# Nanobody Substitutions Across the Surface of a WYL Domain-Containing Protein

The target is a WYL domain-containing protein from a Gemmatimonadales bacterium.

Target sequence: MPEPRRTPVPLRTPQEMSNGERLVRAILERRAVRLIYQGLPREIEPHMVGLHEAGEPILVAYRTGGYSHSGELPGCRTFITTEIERVEESDAPFPRARSDFTDQFYSMLEIFAKV

Starting nanobody sequence: QVQLVESGGGSVQAGGSLRLSCAASGYTSKGLVIGWFRQAPGKEREGVAALLVSLGLAYYADSVKGRFTVSLDNAKNTVYLQMNSLKPEDTALYYCAAVNTATVGPLDPSEYDYWGQGTQVTVSA

The two are predicted to dock like this:
Amino acid sequence: MPEPRRTPVPLRTPQEMSNGERLVRAILERRAVRLIYQGLPREIEPHMVGLHEAGEPILVAYRTGGYSHSGELPGCRTFITTEIERVEESDAPFPRARSDFTDQFYSMLEIFAKV
Amino acid sequence: QVQLVESGGGSVQAGGSLRLSCAASGYTSKGLVIGWFRQAPGKEREGVAALLVSLGLAYYADSVKGRFTVSLDNAKNTVYLQMNSLKPEDTALYYCAAVNTATVGPLDPSEYDYWGQGTQVTVSA
Repeated sequence: MPEPRRTPVPLRTPQEMSNGERLVRAILERRAVRLIYQGLPREIEPHMVGLHEAGEPILVAYRTGGYSHSGELPGCRTFITTEIERVEESDAPFPRARSDFTDQFYSMLEIFAKV
Repeated sequence: QVQLVESGGGSVQAGGSLRLSCAASGYTSKGLVIGWFRQAPGKEREGVAALLVSLGLAYYADSVKGRFTVSLDNAKNTVYLQMNSLKPEDTALYYCAAVNTATVGPLDPSEYDYWGQGTQVTVSA
């Protein structure tokens, strides 16, 4: 069984969270989110955030829905986190990492959070 | 790469308080999580509390929620565990642990890479 979802307690008065912070929290709570990425909505299960070995900050997430320019199938995708316009949090949980997710595939310099 | 030094353990009567300290040094990342764990004789190690340092988000086991509080001193890179209303069942060897990648199981000891040597807490009836 995966670890139960746990609601964190902030140490200080909540501040407006950055997109990266929202994604880290969503990863730790295993919550689906909606991204506005390059102007278009994406429904995703965030799996990992960190630095690619080239120094770019990336999100790896399983895309479940939203806009698909070419009718893409569900699956893991990489997003450059500085190009994410908005992260809209959701109450929709996902139970565990998708089976096609492998963190080693993405050549990460550092991983800040992962499912 | 991450070094942890716990302190603050001791003996106290039920209803008393103790504050544990965990000083962290070495390489750390934006994903750093500091966890507090405890192990009583004959029992498995269990998560007590954890802190995602960069975001100041704390997690607590149900058995300690409301009695134990995590806090952070950024200037000293030190995480504290304030333990109030102590009970005999809180008696255990308390460990500080760290990991540089935050995961969904902040109270799961298998998620942590670096461990302190432990500090004993003994609560008398």

Every structure and every binding effect reported here is computed, not measured; the effects are plausible, but they remain predictions. Residues are numbered sequentially along each chain, not by an antibody scheme.

## CDR2 Packing and the Outer Part of CDR3

The first candidate carries L55F/L57A/L107V, with the starting nanobody as the parent. In the parent's CDR2, Leu55 packs against target Glu21 and Val24, and Leu57 against target Pro8 and Pro10. In CDR3, Leu107 rests on target Arg6. Introduced into the parent, the three substitutions produce a large predicted loss in binding to the target. The model does not settle on a reliable arrangement for the new side chains. Two of the three changes shorten a hydrophobic side chain, which may cost packing, but the trial cannot assign the loss to any one of them. The parent is unchanged.

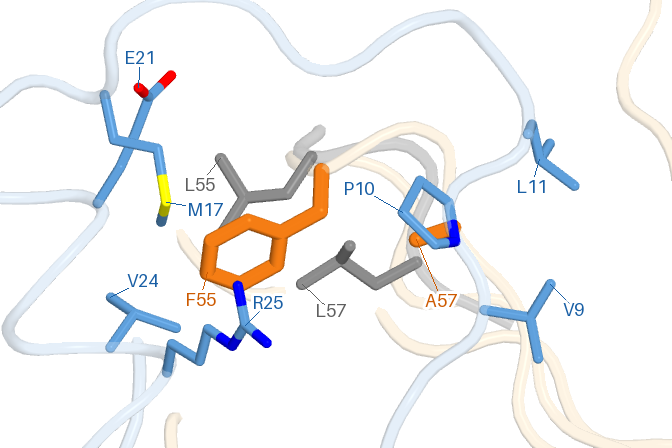
Close-up of L55F and L57A laid onto the parent's pose, with the old side chains in gray, the new ones in orange and target residues, including Pro10, Glu21 and Val24, in blue. Each close-up shows one of several predicted models, with close polar atoms joined by dashes; only those that persist from model to model count as bonds in the text.

It is L57I/V104S/D108S that is evaluated next. Leu57 makes the proline contacts just described. In CDR3, Val104 packs on target Leu28, Arg30 and Val115, while Asp108 sits against target Glu3, a residue of like charge. The resulting binder is predicted to be a looser binder of the target than the parent, by a plain margin. Its contacts cannot be read with confidence. Removing the negative charge at 108 should ease repulsion from Glu3, so the decline probably arises elsewhere in the set, though the trial does not show where. The parent stays in place.

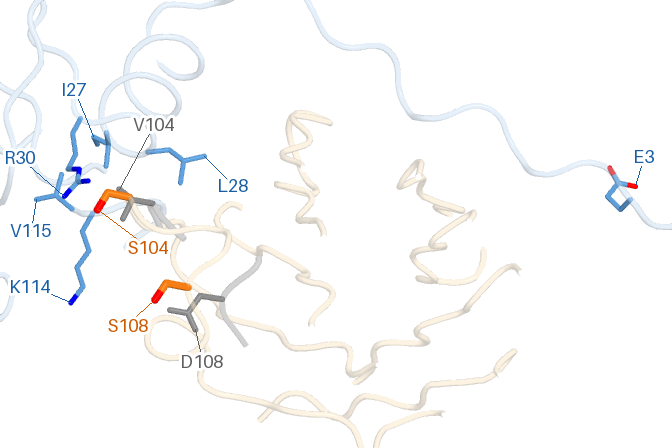
Close-up of V104S and D108S, with target residues including Glu3, Leu28, Arg30 and Val115.

## Thr103 and Tyr59

The next candidate has a single substitution, T103A, in CDR3. Thr103 makes only slight contact with target Leu28 and Lys114. Introduce T103A and what you get is a large predicted decline in binding. No dependable pose emerges for the alanine. The substitution removes a hydroxyl and a little bulk, so threonine may matter more than its contacts suggest, but those contacts do not account for so large an effect. Thr103 is retained.

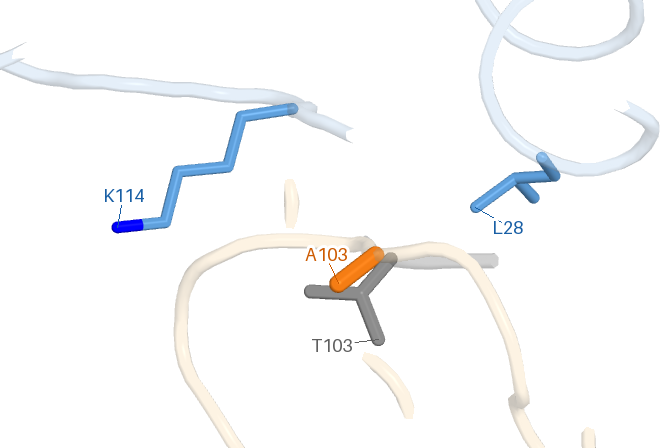
Close-up of T103A, with target residues Leu28 and Lys114.

Y59F alters one residue near the end of CDR2. Tyr59 packs on target Arg6 and Pro8. Per the modelling, Y59F appears to compromise binding severely. The position of the new ring is uncertain. Phenylalanine keeps the aromatic ring and loses only the hydroxyl, which suggests that the polar group is useful here; the recorded contacts, all packing, do not show how. The parent keeps Tyr59.

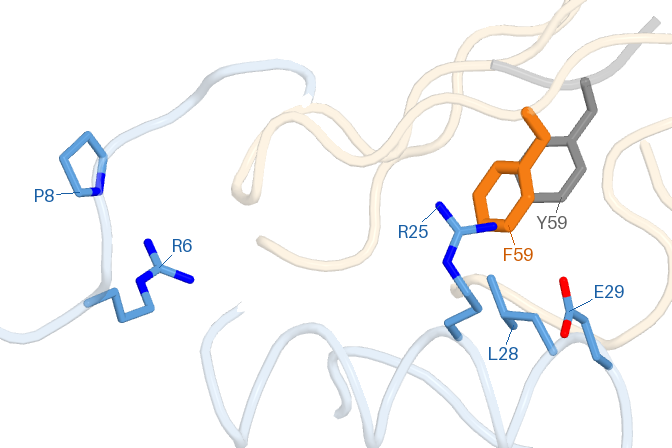
Close-up of Y59F, with target residues including Arg6, Pro8 and Leu28.

## CDR1 and Its Partners in CDR2 and CDR3

S29Y/G31L/V104T combines two CDR1 substitutions with one in CDR3. Ser29 lies at the margin of target Glu110 and Gly31 at the margin of target Phe112, while Val104 packs on Leu28, Arg30 and Val115 of the target. The mutant should, by prediction, bind the target far less avidly than the parent. None of the three new side chains has a trustworthy placement. Tyrosine and leucine add considerable bulk where the parent has small residues, so crowding is a possible cause, but the effects are not separated. The parent is not altered.

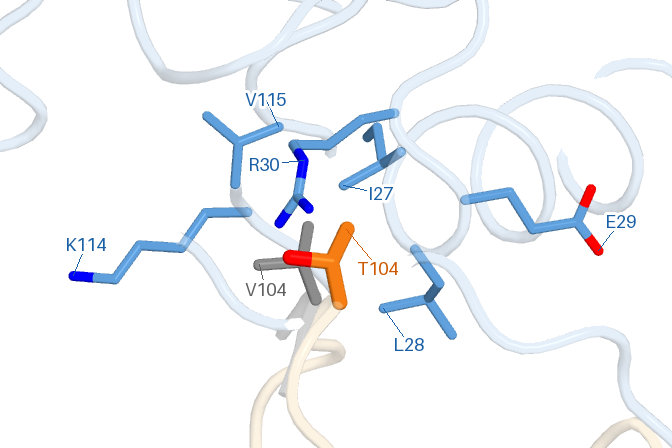
Close-up of V104T laid onto the parent's pose, with target residues including Leu28, Arg30 and Val115.

Y27R/L55M/A102N touches all three loops. Tyr27 in CDR1 hydrogen-bonds to target Glu110, and Leu55 in CDR2 packs on Glu21 and Val24. Ala102 in CDR3 packs on target Leu28 and Ala113, while its backbone hydrogen-bonds with the backbones of Phe112 and Lys114. Introduced into the parent, the set produces a large predicted loss in binding to the target. The modelled interface is too uncertain to show replacement contacts. Arginine's positive charge should suit Glu110, so a likelier source of trouble is the larger, polar asparagine facing Leu28 and Ala113, though this trial cannot isolate it. All three original residues remain.

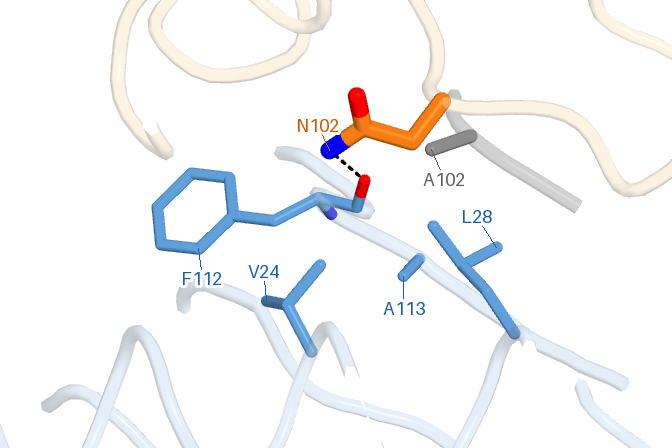
Close-up of A102N, with target residues including Leu28, Phe112 and Ala113.

## CDR3 Along the Target Strand, and the CDR2 Turn

It is L51G/V104W/L107I that is evaluated here. Leu51 in CDR2 packs on target Leu11; in CDR3, Val104 packs on Leu28, Arg30 and Val115, and Leu107 on Arg6. The resulting binder is predicted to be a much looser binder of the target than the parent. The model offers no firm view of the altered contacts. Glycine has no side chain with which to cover Leu11, a probable cost, but the bulky tryptophan could contribute as well. The parent carries on unchanged.

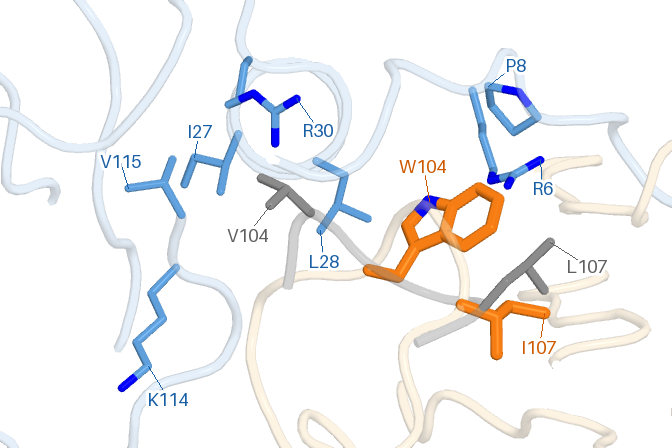
Close-up of V104W and L107I laid onto the parent's pose, with target residues including Arg6, Leu28, Arg30 and Val115.

T101E changes CDR3 alone. The Thr101 side chain hydrogen-bonds to the backbone of target Ile111 and packs on Ile111 and Ala113. Introduce T101E and what you get is a large predicted decline in binding. Where the glutamate settles is unclear. It replaces a small, neutral side chain with a longer, negatively charged one beside two nonpolar residues, a poor match in polarity that may explain the result. Thr101 stays.

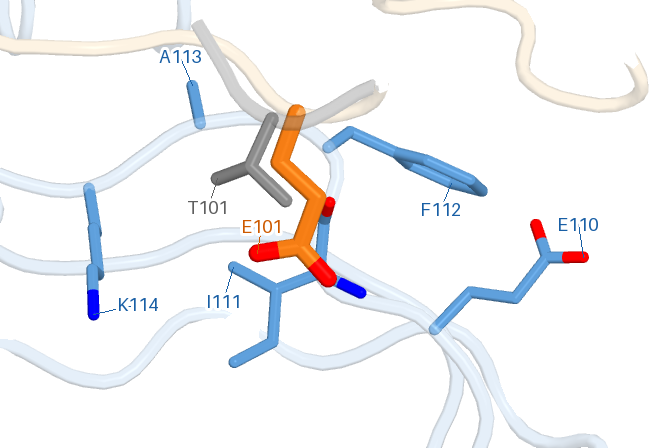
Close-up of T101E laid onto the parent's pose, with target residues including Glu110, Ile111 and Ala113.

G31S/G56P/L107I spans the three loops. Gly31 only grazes target Phe112, and Leu107 packs on target Arg6. Between them in sequence, Gly56 in CDR2 forms a backbone-to-backbone hydrogen bond with target Leu11. Per the modelling, the set appears to compromise binding severely. The contacts of the new residues are left unresolved. Proline is far more rigid than glycine and may disturb the backbone pairing with Leu11, although the other two changes are not ruled out. None of the three is carried forward.

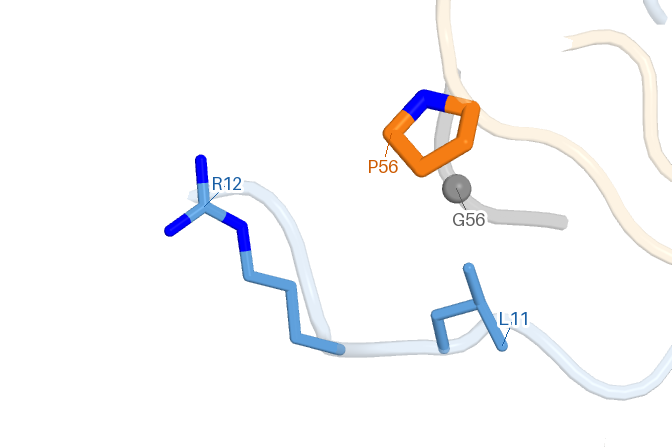
Close-up of G56P, with target residues Leu11 and Arg12.

L52F/T101I/G105H joins one CDR2 substitution to two in CDR3. Leu52 makes marginal contact with target Val24 and Leu28, and Gly105 with Glu3; Thr101 makes the hydrogen bond and packing at Ile111 already described. The mutant should, by prediction, bind the target far less avidly than the parent. No new contact is modelled with confidence. Isoleucine can still offer nonpolar surface, but it lacks the hydroxyl that bonds to the Ile111 backbone, and that may be part of the loss. The parent is kept as it was.

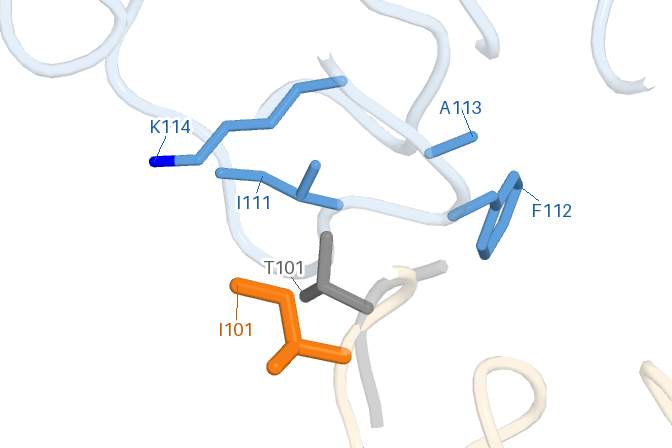
Close-up of T101I, with target residues including Ile111, Phe112 and Ala113.

T101R places a positive charge at the same CDR3 position, where Thr101 bonds to the backbone of target Ile111 and packs on Ile111 and Ala113. Introduced into the parent, T101R produces a large predicted loss in binding to the target. The arginine has no well-defined placement. Like glutamate, it is long and charged beside nonpolar residues, so size and polarity together are a plausible cause, whatever the sign of the charge. Threonine remains at 101.

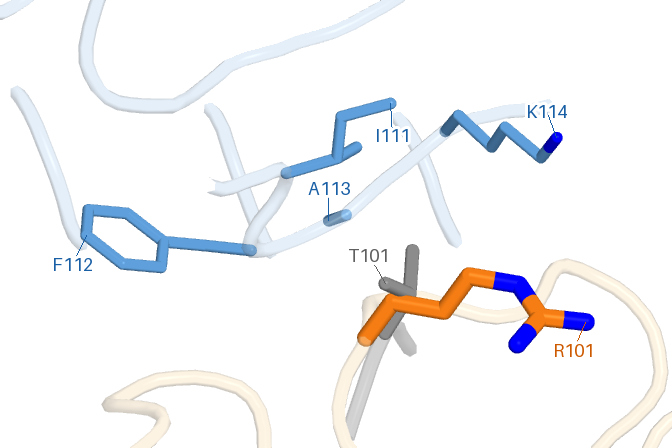
Close-up of T101R laid onto the parent's pose, with target residues including Ile111, Ala113 and Lys114.

It is G56N that is evaluated next, a lone substitution in CDR2 at the glycine whose backbone pairs with that of target Leu11. The resulting binder is predicted to be a looser binder of the target than the parent, by a plain margin. Whether the backbone bond survives cannot be told from the model. Asparagine has a side chain and is less flexible than glycine, which may make the same loop shape harder to hold. Gly56 is retained.

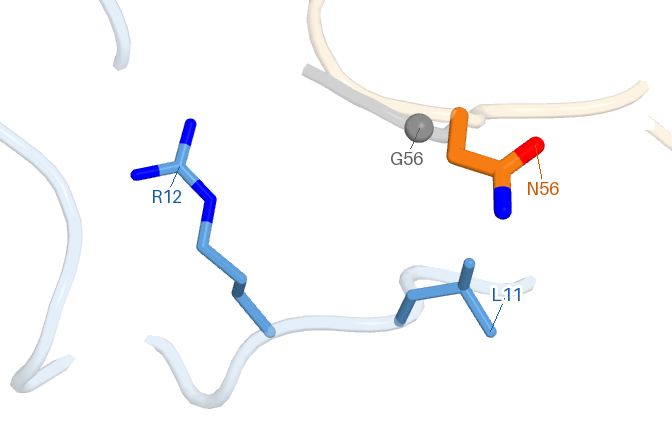
Close-up of G56N, with target residues Leu11 and Arg12.

A102W tests a large aromatic side chain in CDR3. Ala102 packs on target Leu28 and Ala113, and its backbone hydrogen-bonds with Phe112 and Lys114. Introduce A102W and what you get is a large predicted decline in binding. The indole's position is not reliably modelled. Tryptophan is hydrophobic, as the neighbours are, so size is the likelier problem: the space beside Leu28 and Ala113 may admit only a small side chain. The parent keeps its alanine.

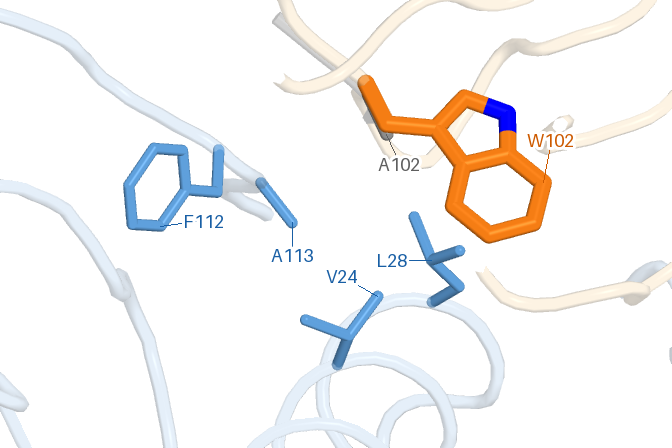
Close-up of A102W, with target residues including Leu28, Phe112 and Ala113.

## CDR2 and CDR3 Across Helix and Strand

S54N/L55F/V104S pairs two neighbouring CDR2 substitutions with one in CDR3. Ser54 just reaches target Arg12, Leu55 packs on Glu21 and Val24, and Val104 packs on Leu28, Arg30 and Val115. Per the modelling, the set appears to boost binding by a large margin. Phe55 now packs on target Gly20, Glu21, Val24 and Phe112, while Ser104 keeps packing on Leu28 and hydrogen-bonds to Arg30. Leu52, itself unchanged, gains packing on Leu28, and Asn54 holds no lasting contact. A broader aromatic surface at 55 and a polar group facing Arg30 plausibly help, but the gain belongs to the set. All three substitutions are carried forward into a new parent.

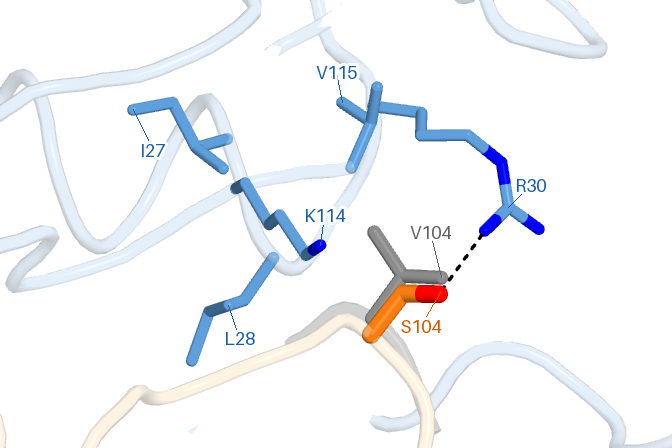
Close-up of V104S, with target residues including Leu28, Arg30 and Val115.

G31V/A102F/T103Y is built on that new parent. Gly31 in CDR1 skims target Phe112. In CDR3, Ala102 packs on Leu28 and Ala113 and pairs through its backbone with Phe112 and Lys114, while Thr103 lies lightly against Leu28 and Lys114. The mutant should, by prediction, bind the target far less avidly than the parent. The model gives no secure account of the new contacts. All three side chains are larger than those they replace, so crowding is a reasonable inference, without showing which one matters most. The parent keeps its three recent substitutions and takes none of these.

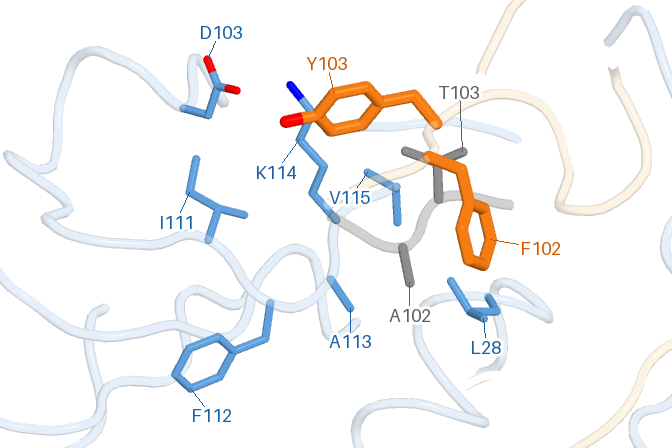
Close-up of A102F and T103Y laid onto the parent's pose, with target residues including Leu28, Phe112, Ala113 and Lys114.

## Position 111 in CDR3

E111K reverses a charge in CDR3, where Glu111 has no lasting contact with the target. Introduced into the parent, E111K produces a plain predicted gain in binding to the target. Lys111 makes no lasting contact either, so the interface does not explain the improvement; a longer-range effect of charge is possible but not shown. The substitution is carried forward.

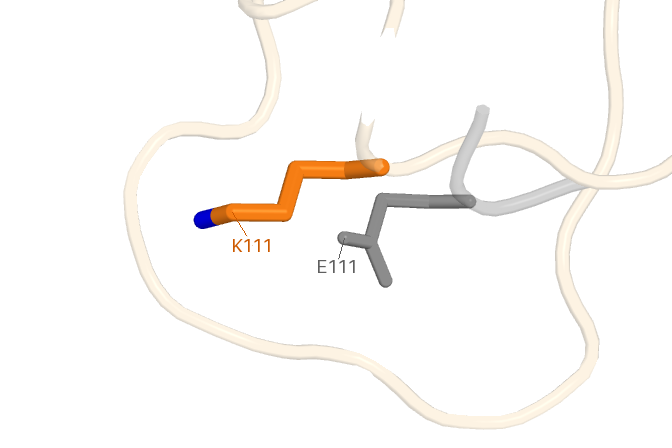
Close-up of E111K, with no target residue close enough to be drawn.

The best design overall is therefore the starting nanobody with S54N/L55F/V104S/E111K, predicted to bind far better than the start.

Final nanobody sequence: QVQLVESGGGSVQAGGSLRLSCAASGYTSKGLVIGWFRQAPGKEREGVAALLVNFGLAYYADSVKGRFTVSLDNAKNTVYLQMNSLKPEDTALYYCAAVNTATSGPLDPSKYDYWGQGTQVTVSA

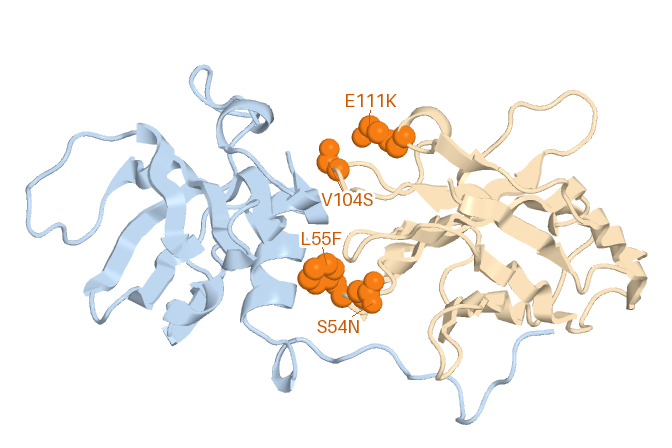
The whole final complex, with the target in pale blue, the nanobody in pale orange and the side chains that differ from the start as orange spheres.

## What This Target Wants from a Binder

The predictions favor a CDR3 that lies closely along the target strand from Glu110 to Lys114. Position 101 calls for threonine, small and able to hydrogen-bond to the Ile111 backbone; glutamate and arginine each fail alone in the modelling, and isoleucine fails within a set. Position 102 calls for alanine. Tryptophan is disfavored by itself, asparagine and phenylalanine in company, so bulk is best avoided there. Threonine is also favored at 103, where even alanine is predicted to cost heavily.

In CDR2, the predictions favor glycine at 56, where the backbone meets Leu11, and tyrosine rather than phenylalanine at 59. Leucine is retained at 51 and 57, but the evidence comes only from combined changes. In CDR1, Tyr27 bonds to Glu110 in the final model, and small Gly31 is kept, again on mixed evidence.

Against the helix, the favored arrangement is a broad aromatic at 55 over Gly20, Glu21 and Val24, with a small polar serine at 104 near Arg30. Both also occur separately in weaker candidates, so neither guarantees a gain. Lysine is favored over glutamate at 111, for reasons the contacts leave open.